Biochemist: The target is mitochondrial methylmalonyl-CoA epimerase from Glomeromycetes, with this sequence: MELVQEHPVWKLGRLNHVAIAVPDLEKSRNFYKNVMGAESVSEAVPQPEHGVYTVFVSLGNTKIELLGEYGDNSPIKNFLEKNKTGGIHHVCIEVDNVSSAVQDLTKRGIRSLDPKPKIGAHGKPVVFLHPKDCGGVLLELEQA

The starting design is a 63-residue minibinder: KFTAEEIRNILEDMDDFFDIVDIFFIIRGKYDKPLYKRIKKKYEELGKDKDKFIDYLVEELMK

Modelled complex:
């Protein structure tokens, strides 16, 4: 009998962002900027290929990514119908090597939603993991 | 690169239309407004039958 020890060839890093889908992006942006007093709140940036606008709220150690609807048929429309005041859409965690992480996680039964890493909105390799394999959370891994 | 069986395995674990379609576009790699409209229409045409809808989506991703 052969003893097999699985040693990770990749490391989990920092929380890159928490993405929050919101029904009124300007209202939510104003909340973080003027009510919560966040020092760094970006402009709304259109992401047409994903049907959303994004706003980043930098907190020093991580960011909030606010998602608003872009266009008439945004994919977050139905999320917002179920969550009328908004809610957390996904969590993004950095890893030191996305390809190695996906390869290892797949061996462990954690499904990737991408057959190979793709370039994300931040210009870095990313993958999404199956939420049913990640405790009900849509988890994004991003190359540090 | 995914096989049809792999795509079906991924999609069938989701519970409702919106979760399924969100995962569909993640697998596809980009949002397409005309395609989203066709998918919504197809879901209604199939009587909101999840299995038939997933069959349709698998075919779309294999194109």
């Amino acid at each position: 009998m052969e003893l097999v020890q699985e040693h990770p060839v990749w490391k989990l890093g920092r929380l890159n962002h928490v993405a929050i889908a919101v029904p009124d992006l300007e209202k939510s942006r104003n909340f973080y900027k003027n009510v919560m007093g966040a020092e760094s709140v970006s402009e709304a940036v259109p992401q047409p290929e994903h049907g959303v606008y994004t706003v980043f709220v930098s907190l020093g150690n991580t960011k909030i990514e606010l998602l608003g609807e872009y266009g008439d048929n945004s994919p977050i429309k139905n999320f917002l119908e179920k969550n009328k005041t908004g809610g957390i859409h996904h969590v993004c965690i950095e890893v030191d090597n996305v390809s190695s992480a996906v390869q290892d996680l797949t061996k462990r039964g954690i499904r990737s939603l991408d057959p190979k890493p793709k370039i994300g909105a931040h210009g870095k390799p990313v993958v999404f993991l199956h939420p049913k394999d990640c405790g009900g959370v849509l988890l994004e891994l991003e190359q540090a | 690169k995914f096989t049809a069986e792999e795509i079906r395995n991924i999609l069938e674990d989701m519970d409702d239309f919106f979760d399924i379609v969100d995962i569909f576009f993640i697998i596809r790699g980009k949002y397409d407004k005309p395609l989203y409209k066709r998918i919504k229409k197809k879901y209604e045409e199939l009587g909101k039958d999840k299995d038939k809808f997933i069959d349709y989506l698998v075919e779309e991703l294999m194109k």

Structural biologist: All the structures and effects on binding come from computed models of the complex, not from measurements.

Biochemist: The first trial changes binder Phe2 to Ile. What does that do?

Structural biologist: Phe2, in the N-terminal loop, lies against the target's Leu113, Asp114 and Pro115. The predicted effect is negative. Ile keeps only Pro115, although binder Ile10 now meets target Leu113 and binder Lys33 meets target Asn73. The broad ring probably covers this stretch better than a branched side chain, so Phe stays.

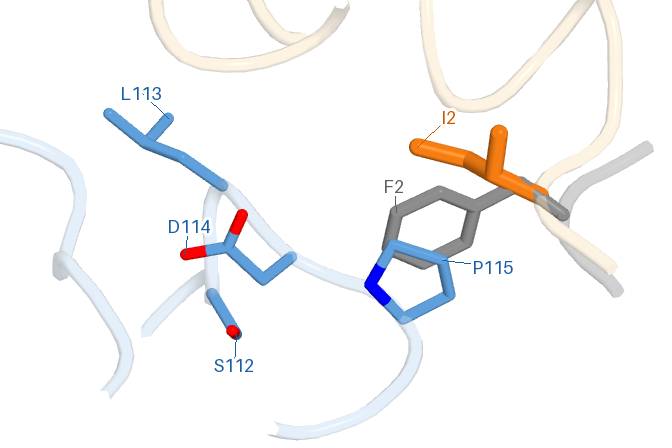
Phe2 to Ile, with the old side chain in gray, the new one in orange, and target residues including Leu113, Asp114 and Pro115 in blue. Only one of the repeated predictions is pictured each time, with dashes for its possible hydrogen bonds; a bond that most other predictions lack is treated as absent in the text.

Biochemist: What about Phe18 to Tyr, in the binder's second helix?

Structural biologist: Phe18 rests on target Asn78. This substitution is predicted to improve binding, and the design becomes the current lead. Tyr18 makes a backbone hydrogen bond with Asn78 and lies against Glu81 and Lys82 on the same target helix. A ring with a hydroxyl seems better suited to that polar surface.

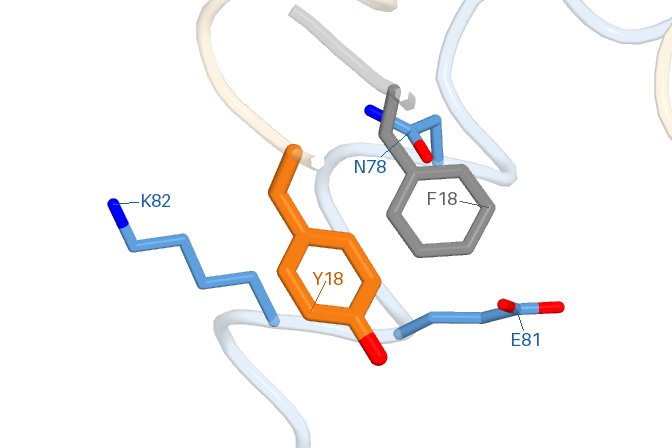
Phe18 to Tyr, beside target Asn78, Glu81 and Lys82.

Biochemist: With Tyr18 carried forward, how does binder Asp22 to Glu fare?

Structural biologist: Asp22, also in the second helix, hydrogen-bonds to target Asn78. The modelled interaction is about the same, so Asp is kept. Glu instead touches and hydrogen-bonds to target His89. Meanwhile, binder Lys33 gains contact with target Asn73, and binder Tyr31 loses target Lys77. The longer acid apparently trades one partner for another without net benefit.

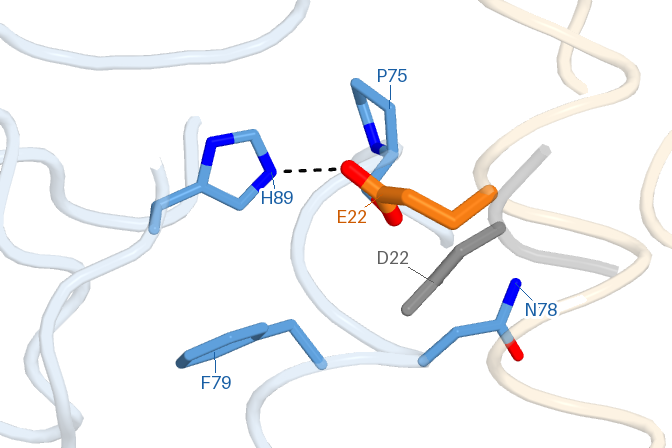
Asp22 to Glu, with target Pro75, Asn78, Phe79 and His89.

Biochemist: And Tyr36 to Val, in the binder's third helix?

Structural biologist: Tyr36 sits against target Asn78 and Glu81 and hydrogen-bonds to both. The modelled interaction gets weaker. Val only grazes target Asn73, and the hydrogen bonds from binder Tyr18 and Asp22 to Asn78 disappear too. Tyrosine's reach and hydroxyl may support a whole polar network here.

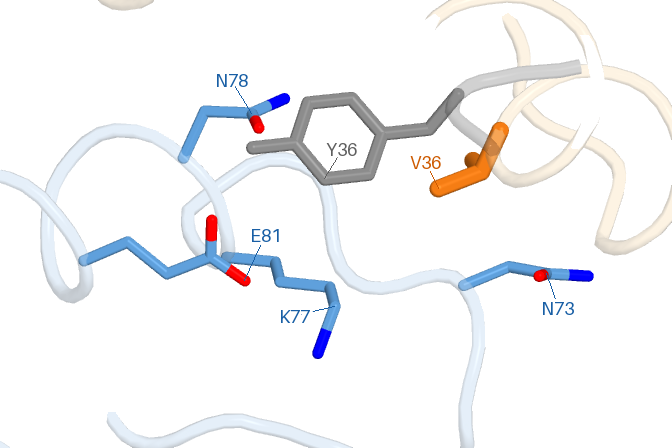
Tyr36 to Val, with target Asn73, Lys77, Asn78 and Glu81.

Biochemist: Binder Lys40 to Arg keeps the charge. What happens?

Structural biologist: Lys40, a turn further along that helix, forms a salt bridge with target Glu81. The substitution is predicted to impair binding. Arg makes the same salt bridge, so the contacts don't explain the difference.

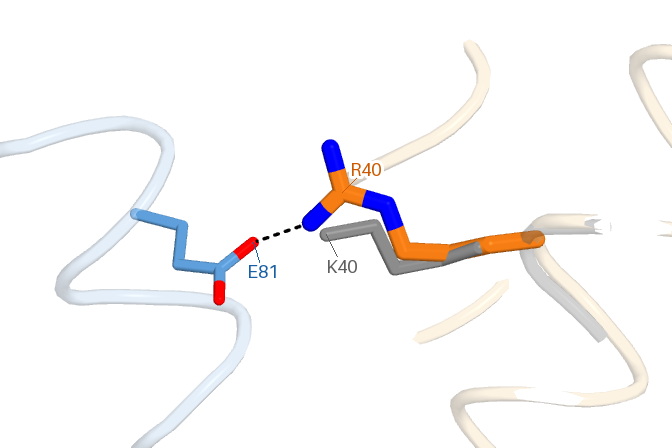
Lys40 to Arg, beside target Glu81.

Biochemist: What if the binder's Tyr18 goes to Lys?

Structural biologist: Tyr18 has its backbone hydrogen bond with target Asn78 and its contacts with Glu81 and Lys82. Here the predicted effect is negative. Lys touches Asn78 and forms a salt bridge with Glu81, but binder Val21 and Asp22 lose their respective packing and hydrogen bond with Asn78. Binder Tyr31 also swaps contact with target Lys77 for a hydrogen bond to the Asn73 backbone. Together with the Phe result, this suggests that the site favors a ring with a polar tip over either a plain ring or a positive charge.

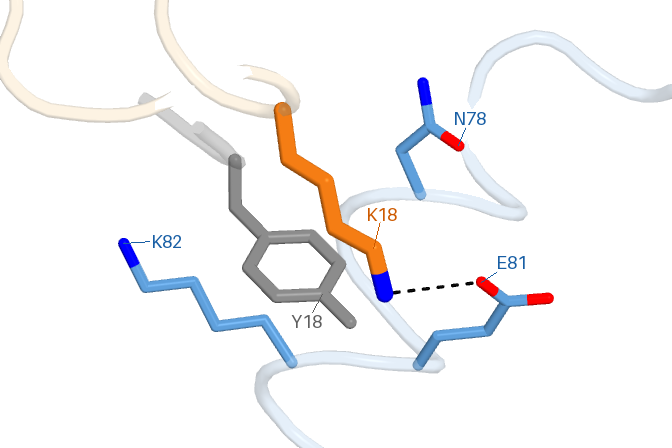
Tyr18 to Lys, with target Asn78, Glu81 and Lys82.

Biochemist: How about Ile23 to Phe, in the binder's second helix?

Structural biologist: Ile23 nestles against target Leu113 and Pro131. The modelled interaction gets much weaker. Phe keeps both and adds target Leu138, but its neighbors rearrange. Binder Ile26 loses target Phe128, binder Val21 loses target Asn78, and binder Met14 shifts from target Pro131 to His130, while binder Ile10 picks up Leu113. The ring is probably too bulky to fit this hydrophobic patch without disturbing the surrounding packing.

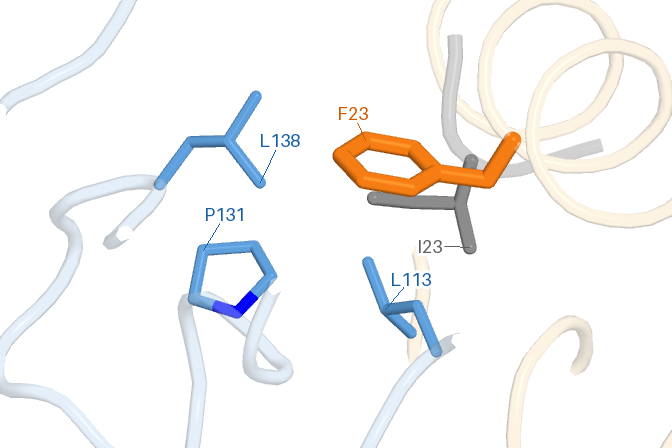
Ile23 to Phe, with target Leu113, Pro131 and Leu138.

Biochemist: What comes of binder Ile27 to Asp?

Structural biologist: Ile27, in the same helix, only brushes target Leu113. The predicted effect is strongly negative. Asp lands near target Asp114, and repulsion between the acids is a likely cause, perhaps along with the loss of a nonpolar side chain. Elsewhere, binder Met14 loses target Pro131, and binder Tyr18 gives up target Glu81 and rests on Asn78 without its hydrogen bond. Binder Asp22 gains contact with target Pro75.

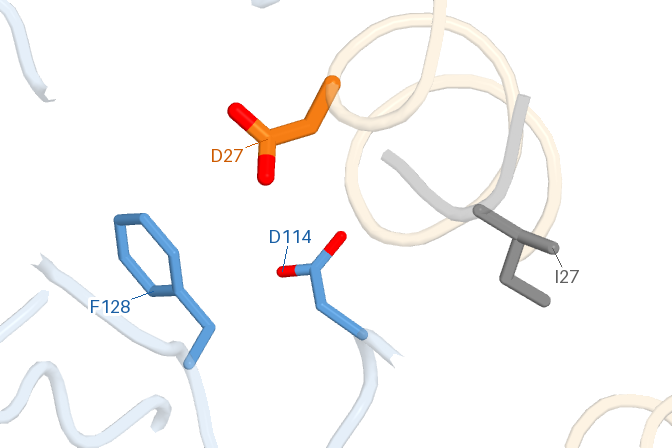
Ile27 to Asp, with the old binder laid onto the new pose and target Asp114 and Phe128 drawn.

Biochemist: In the binder's first helix, what does Ile10 to Val do?

Structural biologist: Ile10 leans on target His130 and makes a backbone hydrogen bond with it. Shortening it is predicted to impair binding. Val retains both interactions, which leaves no clear explanation in the contacts, though it may fill the space less well.

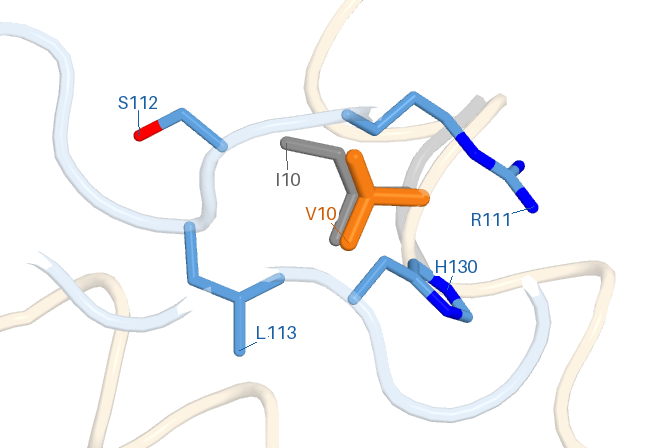
Ile10 to Val, with target Arg111, Ser112, Leu113 and His130.

Biochemist: And binder Ile27 to Phe?

Structural biologist: Ile27 again starts with just a glancing contact with target Leu113. The modelled interaction becomes far weaker. Phe actually packs more fully against Leu113, so the contacts alone don't account for it. Since both an acid and a large nonpolar ring fare badly, this position may need isoleucine's shape as well as its hydrophobicity.

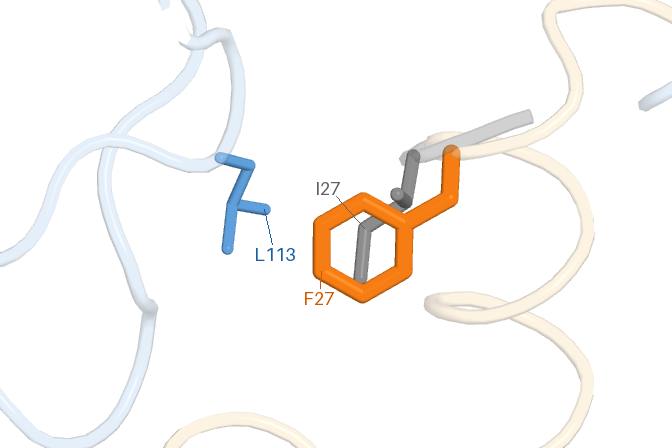
Ile27 to Phe, beside target Leu113.

Biochemist: What does the trial of binder Tyr31 to Phe show?

Structural biologist: Tyr31, in the loop between the second and third helices, lies along target Asn73, Ser74, Pro75 and Lys77. The predicted effect is positive, making this the current lead, with both Tyr18 and Phe31. Phe keeps those contacts, and binder Tyr36 gains one with target Lys77. The Tyr31 hydroxyl has no hydrogen bond to the target in the preceding lead, so removing it may avoid the cost of stripping water from an unpaired polar group.

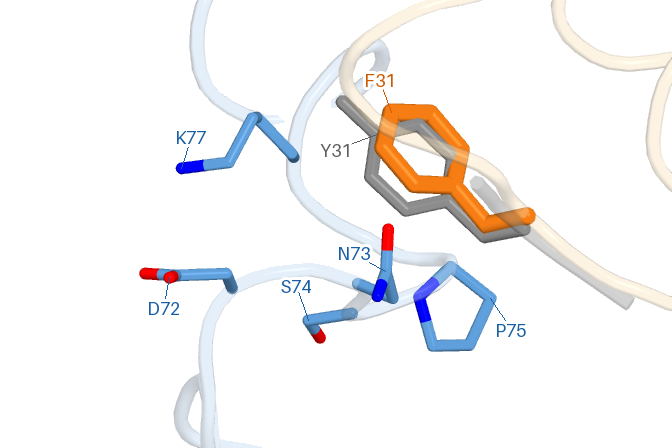
Tyr31 to Phe, with target Asn73, Ser74, Pro75 and Lys77.

Biochemist: On that background, how does binder Ile27 to Phe behave?

Structural biologist: Ile27 still just skims target Leu113, and the substitution is again predicted to impair binding severely. Phe settles on Leu113, while binder Ile23 loses target Pro131 and binder Ile26 loses target Phe128. As at position 23, extra bulk seems to gain a local contact at the expense of the neighbors.

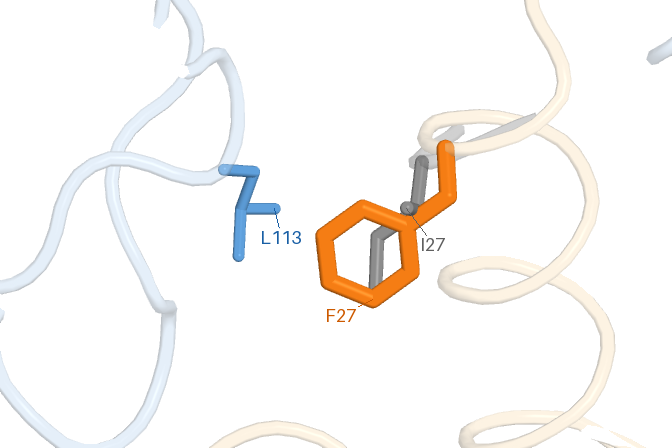
Ile27 to Phe in the Phe31 design, beside target Leu113.

Biochemist: What about Lys1 to Met, at the binder's N-terminus?

Structural biologist: Lys1 makes only marginal contact with target Pro115. The predicted effect is neutral, and Lys remains. Met is just as peripheral, which probably explains why the charge matters little.

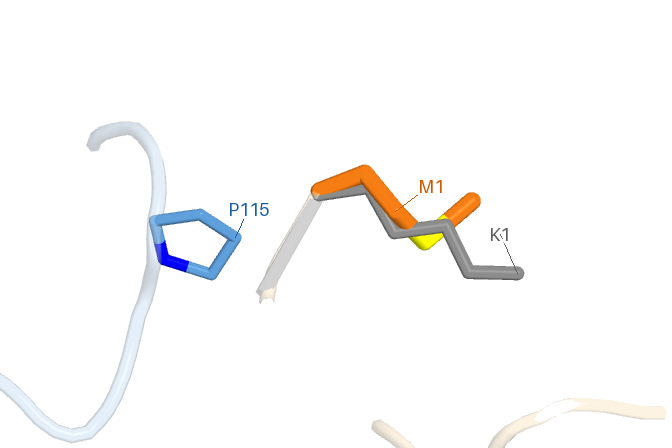
Lys1 to Met, near target Pro115.

Biochemist: And binder Asp32 to Gln?

Structural biologist: Asp32, in the loop next to Phe31, hardly reaches target Asn73. Predicted binding is essentially unchanged, so the current lead stands. Gln has the same faint contact, suggesting that neither side chain contributes much to the interface.

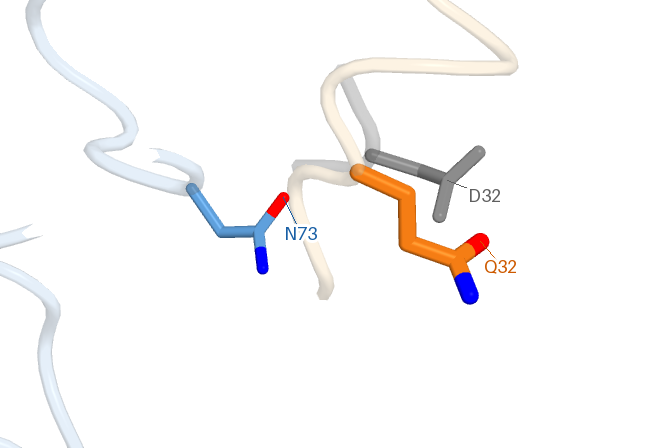
Asp32 to Gln, near target Asn73.

Biochemist: How does Lys33 to Ser turn out, in the binder's third helix?

Structural biologist: Lys33 touches target Asp72 and makes a backbone hydrogen bond with Asn73. The modelled interaction holds about steady, and the substitution isn't adopted. Ser keeps the Asn73 bond and hydrogen-bonds to the backbone of Asp72, which may make up for the lost packing.

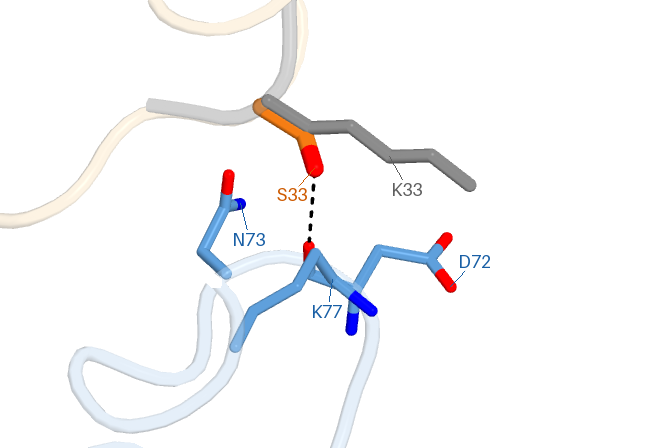
Lys33 to Ser, with target Asp72, Asn73 and Lys77.

Biochemist: What happens with binder Tyr36 to Lys?

Structural biologist: Tyr36 now lies against target Lys77, Asn78 and Glu81, hydrogen-bonding to Asn78 and Glu81. With Lys, the modelled interaction gets weaker. It scarcely meets Asn78, and binder Lys40 loses its salt bridge to Glu81. Neither Val nor Lys replaces tyrosine, probably because neither offers a flat surface together with a well-placed hydroxyl.

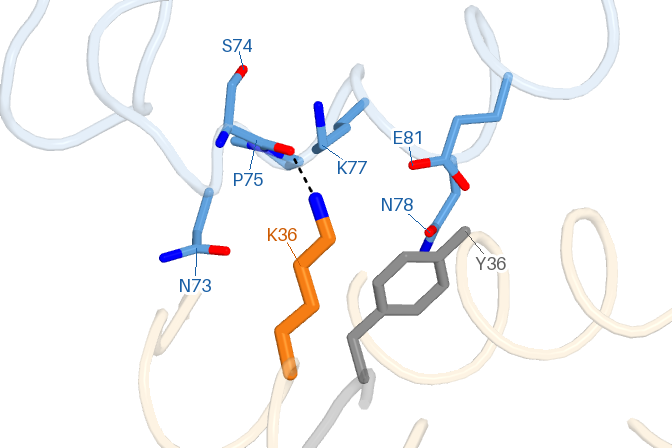
Tyr36 to Lys, with target residues including Lys77, Asn78 and Glu81.

Biochemist: Which design comes out best overall?

Structural biologist: The one carrying Phe18 to Tyr and Tyr31 to Phe. It is predicted to bind far better than the starting design, and its interface is modelled with confidence. Its sequence is: KFTAEEIRNILEDMDDFYDIVDIFFIIRGKFDKPLYKRIKKKYEELGKDKDKFIDYLVEELMK

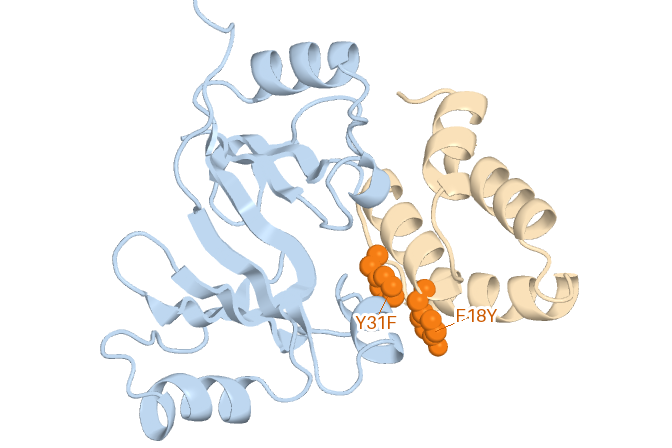
The final complex, with the target in pale blue, the binder in pale orange, and the substituted side chains Tyr18 and Phe31 as orange spheres.

Biochemist: So what does this target want from a binder?

Structural biologist: The predictions favor closely fitted nonpolar side chains over the target's Leu113, Phe128, Pro131 and Leu138. Binder Ile23 and Ile26 cover that patch, with Met14 and Ile27 alongside. Nearby, binder position 2 favors Phe over Ile, and position 10 favors Ile over Val.

Against the target's polar helix, at Asn78, Glu81 and Lys82, they favor tyrosines at binder positions 18 and 36, which both pack and hydrogen-bond, and Lys over Arg at 40. On the target loop around Pro75, they favor a plain Phe ring at binder position 31, so a hydroxyl seems worthwhile where it finds a partner. The binder's Asp13, Asp15, Asp16 and Asp19 also form modelled salt bridges with the target's Arg111, Lys132 and Lys82, though no trial tests them.

The predictions argue most strongly against Phe at binder position 23 or 27, and against an acid at 27, near target Asp114. They also disfavor trading either interface tyrosine for Lys, despite the nearby target Glu81. Binder positions 1, 22, 32 and 33 tolerate the substitutions tried, with no predicted gain.